Designing a helical binder for the bacterial ribonuclease P protein

The target is the protein component of bacterial ribonuclease P, the enzyme that trims the 5′ leader from precursor tRNA. The binding site spans a partly hydrophobic N-terminal helix, the loop after it, and a helical surface rich in arginine and lysine.

Target sequence: MAEQEHRLVTGIFLLSDNAYTKADRLRKRSEFVQVSQQGRKVQNRYFIACYCPGQNSASRIGITVTKRVGKAVTRNRIKRIVREHFRLNRKCTQPYLDINVIAKKEAVDLTSEEMFHSLNGLFEKIKRACCH

Starting binder, a three-helix design of 84 residues: HNMSDEEKLAYMKRRVELVKQMYEASGTDEMLDAYEYVEDLYKSFQEAVENGDDEMEEVFKEFNKRYEEALKIFEKFLEAKANQ

Predicted complex (target, then binder):
């Protein structure tokens, strides 16, 4: 084991045992299906967002990037940027939403900055739709 | 090094488990994002092996890069906690 990894394993051991139970993510297939089938939708050129009221005390994000969008590293890059945007921009107040973000093929060529701007616009559409 | 696909899978599995433990120990959202990223790359590698896709080398290279980033995130967490 590399020296850095060994030192970090020691750090893990010295910390209190925390359960891996805090999840701001849609994980189960049924959750994705429910949001996509029963939720409302907004979209722009690059993304679709399906959303519905959440049952938790925080909004949750799911990301769908199908194989038609691109290669595996490209798909995983899009997922990372969407998660990062969600983390940096999450609301701490109601309404809490369960949201599935679906990438379109056009998103492949965006820089990280352009992708952030597109996601800002997408979530603003959700905000306007929720204000009745 | 000429690791087999099976050796690469075992290598990545151990590292995904380590990053998972780093998340469990820290509880931060940044560590969660890092864990999910390396886990997704591991799953993509598994799929590429099963399907005979030519993406395996590119995915493995990206995994190693993102694993190193995950280590740095946890190292910063430990440093910050030591200063409390």
């Amino acid at each position: 084991m590399a020296e850095q990894e060994h030192r970090l394993v020691t750090g893990i051991f010295l910390l209190s045992d925390n359960a891996y139970t805090k999840a701001d993510r849609l994980r189960k297939r049924s959750e994705f299906v429910q949001v996509s089938q029963q939720g409302r939708k907004v979209q722009n050129r690059y993304f679709i967002a399906c959303y519905c009221p959440g049952q938790n005390s925080a909004s949750r994000i799911g990301i769908t990037v199908t194989k038609r969008v691109g290669k595996a590293v490209t798909r995983n890059r899009i997922k990372r940027i969407v998660r990062e945007h969600f983390r940096l921009n999450r609301k701490c107040t109601q309404p809490y939403l369960d949201i599935n973000v679906i990438a379109k093929k056009e998103a492949v060529d965006l820089t990280s900055e352009e992708m952030f701007h597109s996601l800002n616009g997408l979530f603003e559409k959700i905000k306007r739709a929720c204000c009745h | 090094h000429n690791m087999s696909d099976e050796e690469k899978l075992a290598y990545m599995k151990r590292r995904v488990e380590l990053v998972k433990q780093m998340y469990e120990a820290s509880g931060t959202d940044e560590m969660l994002d890092a864990y999910e990223y390396v886990e997704d790359l591991y799953k993509s590698f598994q799929e590429a092996v099963e399907n005979g896709d030519d993406e395996m080398e590119e995915v493995f290279k990206e995994f190693n890069k993102r694993y190193e980033e995950a280590l740095k995130i946890f190292e910063k967490f430990l440093e910050a906690k030591a200063n409390q």

All structures and binding changes here come from computational prediction, not measurement. Each step mutates the current lead, the best binder so far.

Binder E30 rests against target R87, E47 grazes target K67 and R75, and E75 hydrogen-bonds to target Q4, pairs with R7 and touches L8. Can you tell whether E30D/E47L/E75D improves or worsens binding? It greatly worsens predicted binding. D30 leaves R87, L47 only brushes K67, and D75 keeps just L8. Aspartate may be too short for the polar partners of position 75, though any of the three mutations could contribute.

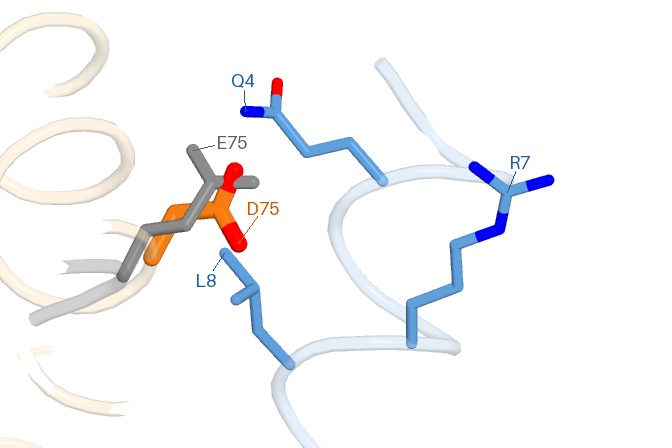
E75D beside target Q4, R7 and L8, with the old side chain gray, the new one orange and target residues blue. In every panel, a dashed line is a polar contact in that particular model; the text counts only contacts that most of the models share.

In helix 2, binder L32 lies against target R25, while Y35 has no stable contact. Would L32F/Y35N compromise the binder's hold? Yes, the predicted hold weakens. F32 still meets R25, but binder E36 loses its salt bridge to that arginine, perhaps because the larger ring disturbs the pairing.

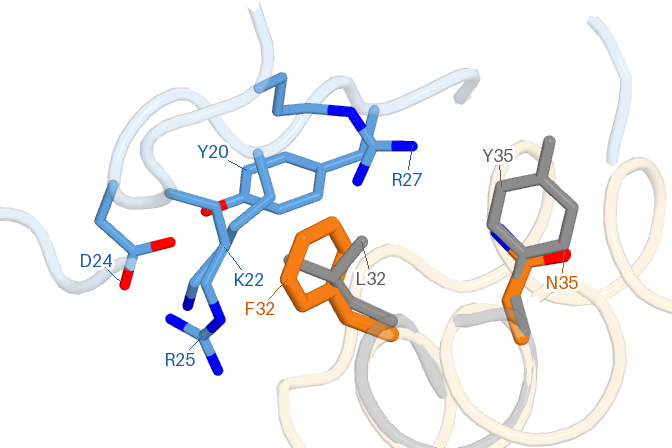
L32F/Y35N near target Y20, K22, D24, R25 and R27.

Binder E36 forms salt bridges with target R25 and R83, next to the unengaged Y35. Is a colleague right to think that Y35W/E36M binds more poorly? Yes, according to the prediction. W35 finds no steady partner, M36 touches both arginines without balancing their charge, and binder D33 loses its bridge to R25. The missing negative charge is a plausible cause.

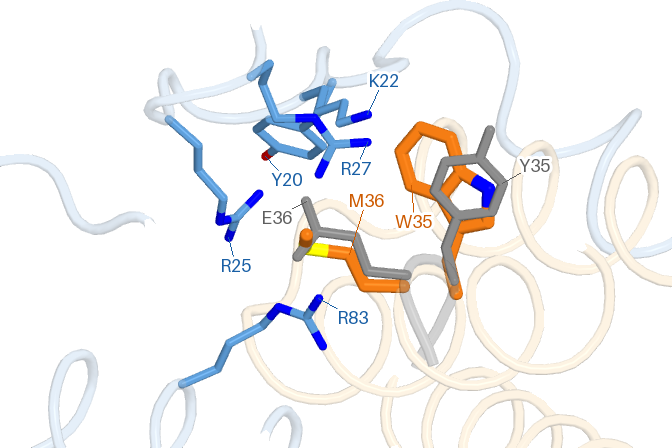
Y35W/E36M near target Y20, K22, R25, R27 and R83.

Binder E30, early in helix 2, leans on target R87. Is E30K affinity-enhancing, affinity-reducing or neutral? It is predicted to enhance affinity, and becomes the current lead. K30 has no stable contact, but binder L32 now touches R87 and E36 forms a salt bridge with it. Two like-charge encounters also vanish, between binder D29 and target D24 and between binder R66 and target R80. The benefit seems indirect, and comes despite binder D33 losing target R25.

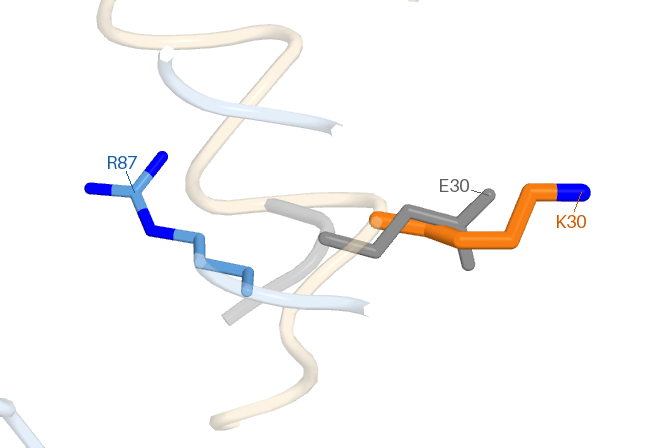
E30K beside target R87.

Binder K20, in helix 1, makes no lasting contact with the target. What is the likely effect of K20E? A large predicted loss. E20 gains salt bridges to target K22 and R25, but binder D29 loses its bridge to K22, and binder Y23 loses target T21 and its hydrogen bond to the K22 backbone. In this setting, the new pairs may disrupt more along the target loop than they add.

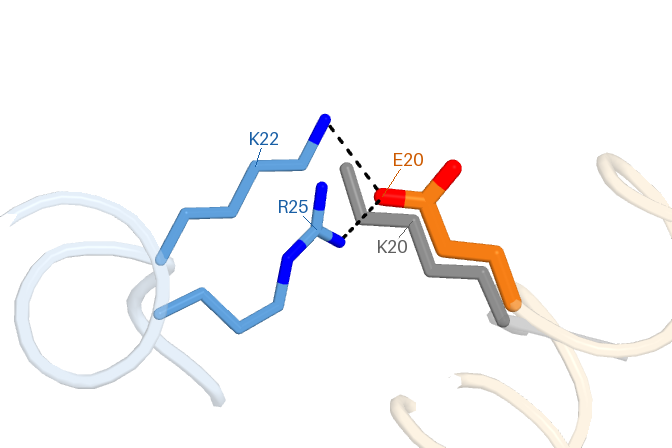
K20E beside target K22 and R25.

Binder D29, at the start of helix 2, pairs with target K22 and R90 and touches R87. Does D29E improve or worsen binding? It worsens modelled binding sharply. E29 retains only the R90 bridge, and binder Y23 again lets go of target T21 and K22. The charge is unchanged, so the extra length probably fits poorly here.

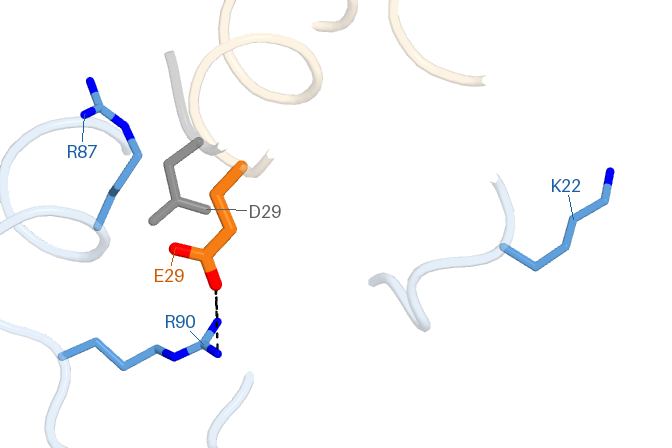
D29E among target K22, R87 and R90.

Binder Q21 and A25 both sit against target I12, while V59 in helix 3 skims target A72 and V73. Would Q21I/A25N/V59W loosen the hold? Yes, severely in the prediction. No reliable bound arrangement emerges, so there are no new contacts to interpret. Crowding by the bulky tryptophan is one possibility.

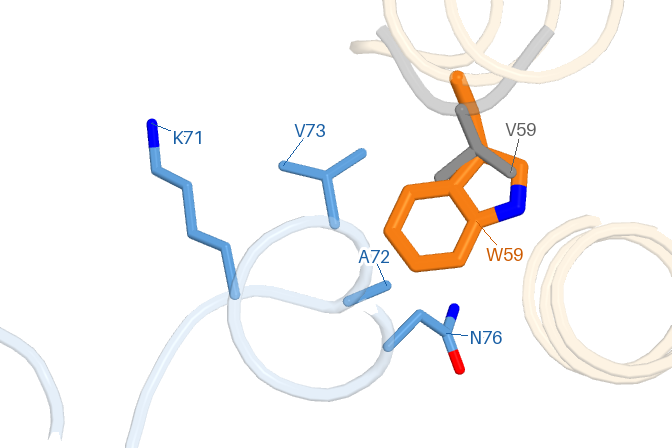
V59W, laid onto the current lead's pose, near target K71, A72, V73 and N76.

Binder E36 now bridges target R25, R83 and R87, while E55 touches target K71 and hydrogen-bonds to the A72 backbone. Is it true, as a colleague suspects, that E36D/E55R binds more poorly? Yes, predicted binding is far poorer, and the binder cannot be placed with confidence. Shortening one acid and reversing the charge of another probably suits this basic surface badly.

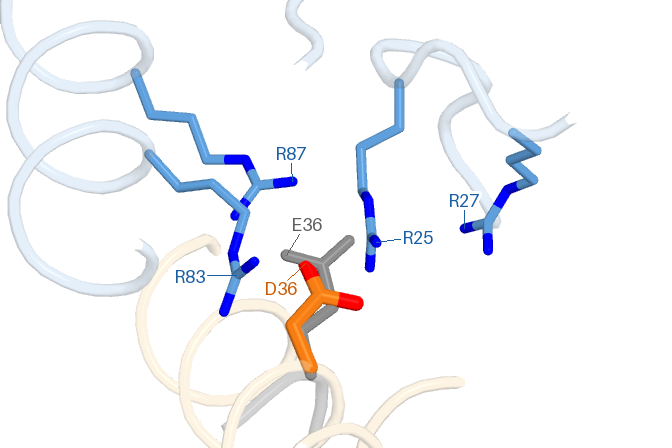
E36D, laid onto the current lead's pose, near target R25, R27, R83 and R87.

Binder E47 forms a salt bridge with target K67, and E55 meets target K71 and A72. How would you categorise the effect of E47T/E55D on affinity? As strongly affinity-reducing in the model. T47 scarcely reaches K67, and D55 keeps the A72 backbone bond but loses K71. Binder D29 also loses target K22. The shorter side chains may lack the reach these lysines require.

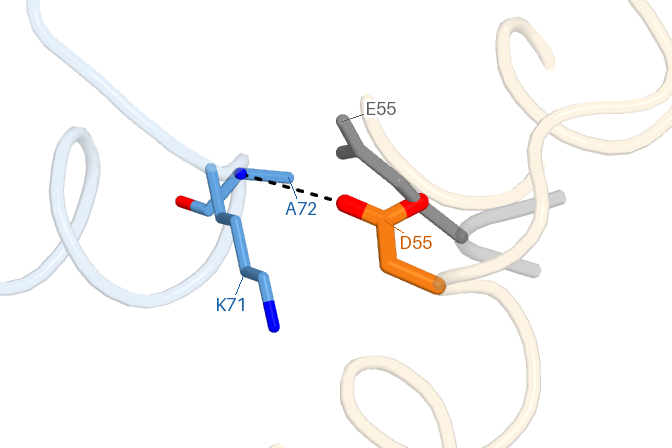
E55D beside target K71 and A72.

Binder S44, in helix 2, hydrogen-bonds to target N76. What is S44D likely to do? It causes a large loss in computed binding. D44 gives up N76, touches target A72 and pairs with R75, while binder R66 comes close to target R80. That repulsion may offset the new bridge in these surroundings, but the contacts do not clearly explain so large a drop.

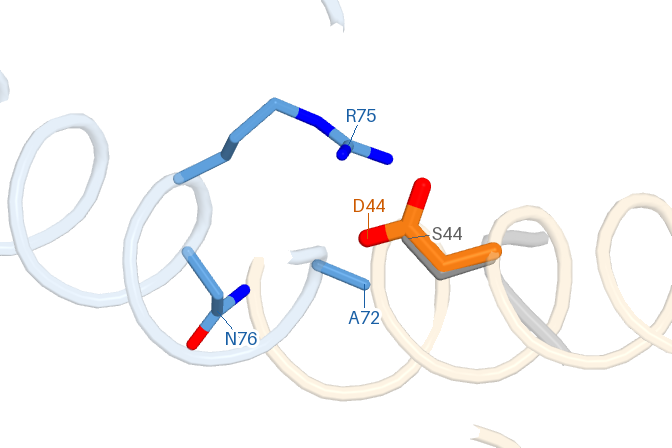
S44D near target A72, R75 and N76.

Binder D29 engages target K22, R87 and R90. In helix 3, L71 touches target Q4 and L8, and L78 touches target G11 and L15. Can you tell whether D29E/L71F/L78F helps or harms binding? It harms predicted binding. Both phenylalanines keep the leucines' partners, while E29 keeps R87 and R90 but loses K22. D29E is the likely culprit, since it does even worse alone, and the rings may partly compensate.

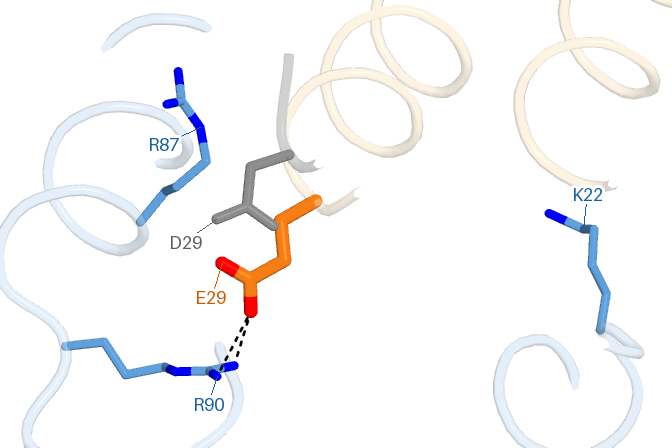
D29E with target K22, R87 and R90.

Binder F77, late in helix 3, rests on target L15. Would F77Y compromise the hold? Probably not, as the predicted hold stays about the same. Y77 still meets L15, which binder F74 now touches too. The ring presumably does the same job with or without a hydroxyl, and the mutation is not carried forward.

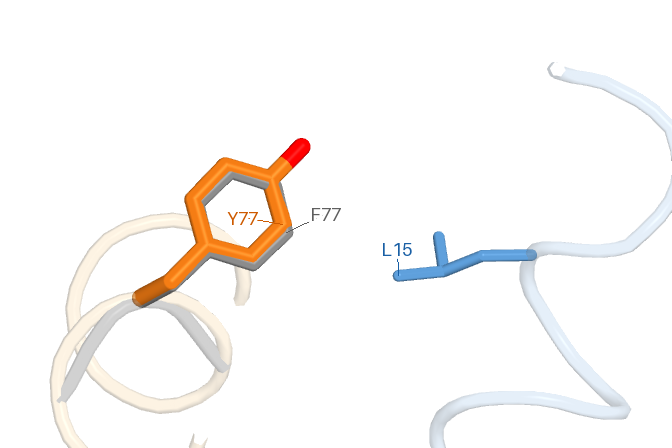
F77Y beside target L15.

Binder E68 touches target M1, while E75 hydrogen-bonds to target Q4 and contacts L8. A colleague expects E68M/E75M to bind more poorly; do you agree? The prediction backs your colleague by a wide margin. M68 only grazes M1 and Q4, and M75 lies against Q4 and L8 without the hydrogen bond. Binder L71 loses Q4, and binder Y23 and D29 lose contacts with the target loop. Methionine may be a poor substitute for polar side chains here.

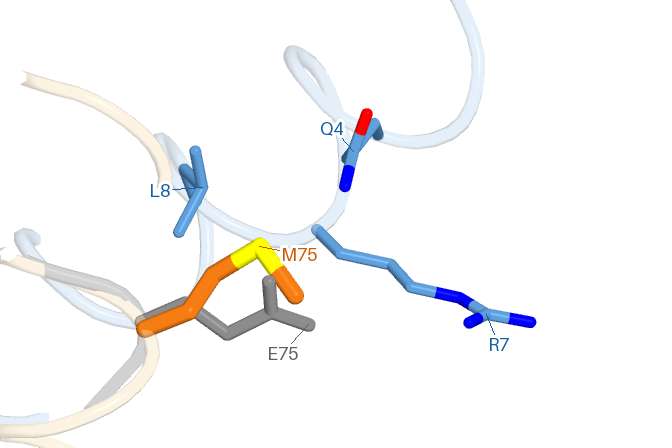
E75M near target Q4, R7 and L8.

Binder A25 contacts target I12, G27 in the following loop brushes target Y20, and E62 sits against target V73. Is A25P/G27M/E62D affinity-enhancing, reducing or neutral? It greatly reduces predicted affinity, leaving no trustworthy model of the complex. Proline may distort the end of helix 1, and losing glycine may strain the turn, but neither effect is isolated.

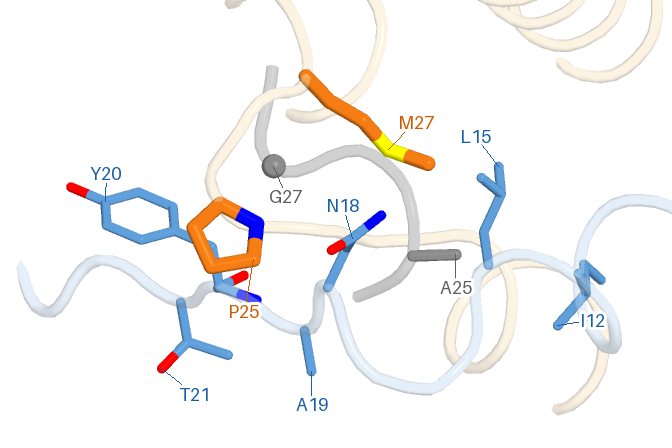
A25P/G27M, laid onto the current lead's pose, near target I12, L15 and N18 through T21.

Binder D33 pairs with target R87, and E75 meets target Q4 and L8. What is the likely effect of D33P/E75T? A steep loss in predicted binding. P33 hardly reaches R87, T75 hardly reaches L8, and binder D29 loses target K22 and R87. Proline removes a charge and a backbone hydrogen-bond donor, so it may unsettle the acidic stretch of helix 2.

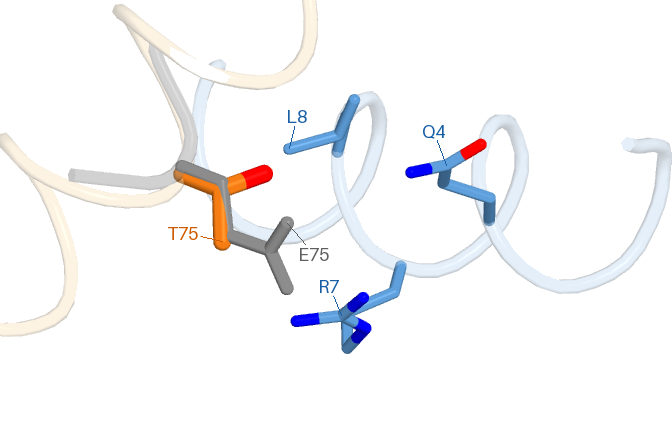
E75T near target Q4, R7 and L8.

Binder Y37 lies against target N76 and R80, and S44 hydrogen-bonds to the same N76. Does Y37N/S44D improve or worsen binding? It improves predicted binding, and both mutations join E30K in the current lead. N37 makes a backbone hydrogen bond with N76, keeps R80 and hydrogen-bonds to target R83. D44 again meets target A72 and R75. Because S44D alone does badly in the same background, Y37N makes the difference, perhaps by letting helix 2 settle into a position that suits the aspartate. The bridge from binder D29 to target K22 disappears, so it seems dispensable.

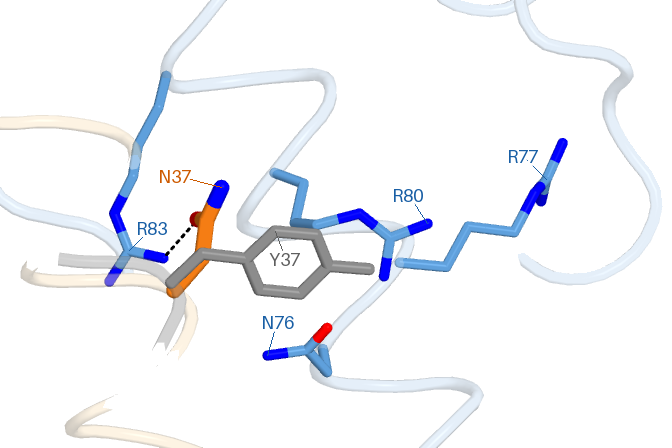
Y37N near target N76, R77, R80 and R83.

Binder K20 has no steady partner, Y23 touches target Y20 and bonds to the T21 backbone, and F74 contacts target L8, G11, I12 and L15. Would K20E/Y23L/F74Y compromise the hold? No, the hold is predicted to tighten, and all three mutations are kept. E20 pairs with target K22, L23 only skims the loop, and Y74 touches L8 and hydrogen-bonds to its backbone. Binder G27 gains a backbone hydrogen bond with target Y20, which binder D29 and L32 now touch as well. Removing the tyrosine at 23 may let the target loop resettle and accommodate E20, which was harmful alone in an earlier lead, but no single mutation can take the credit.

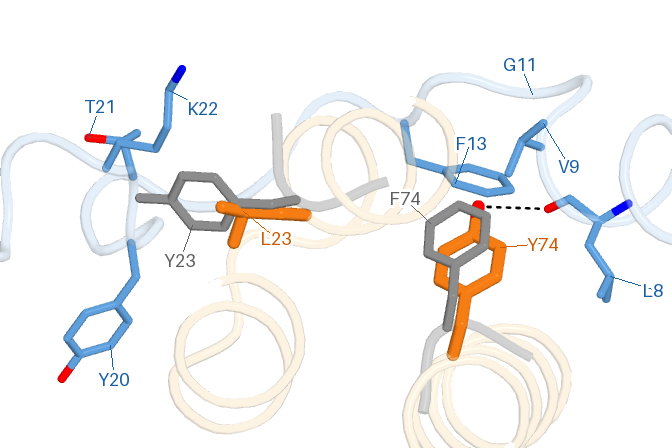
Y23L/F74Y near target L8, V9, G11, F13, Y20, T21 and K22.

The best design overall carries K20E/Y23L/E30K/Y37N/S44D/F74Y. It has a confidently modelled interface and is predicted to bind far better than the starting binder.

Final sequence: HNMSDEEKLAYMKRRVELVEQMLEASGTDKMLDAYENVEDLYKDFQEAVENGDDEMEEVFKEFNKRYEEALKIYEKFLEAKANQ

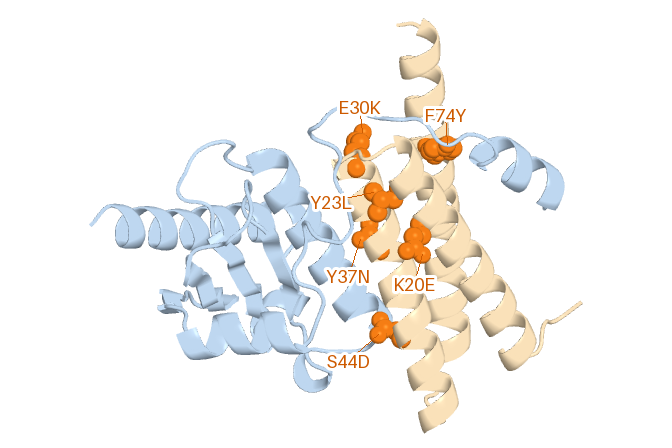
The whole final complex, with the target pale blue, the binder pale orange and side chains that differ from the start as orange spheres.

The predictions favor an acidic face on binder helix 2 against the target's basic surface. Binder D29 pairs with target R90, while D33, E36, E39 and D40 share target R25, R27, R83 and R87. Farther along, binder E47, E55 and E62 reach target K67, K71 and R80, respectively. Length appears to matter as well as charge: aspartate is preferred at 29, and variants that shorten 36, 47, 55 or 62 fare badly, though always with other mutations present. Position 30 does better with lysine than with glutamate.

Other predicted preferences come in combinations. Binder D44 is favored alongside the small, polar N37, and E20 alongside L23 and Y74. Against the target's N-terminal helix, the best design uses binder R15 and Y67 at target E5, and Y74 and E75 at target L8, while position 77 tolerates either phenylalanine or tyrosine. The combined mutations argue against prolines in the helices and against replacing E75. A new salt bridge is not enough to expect tighter binding, since its value appears to depend on the neighbouring residues.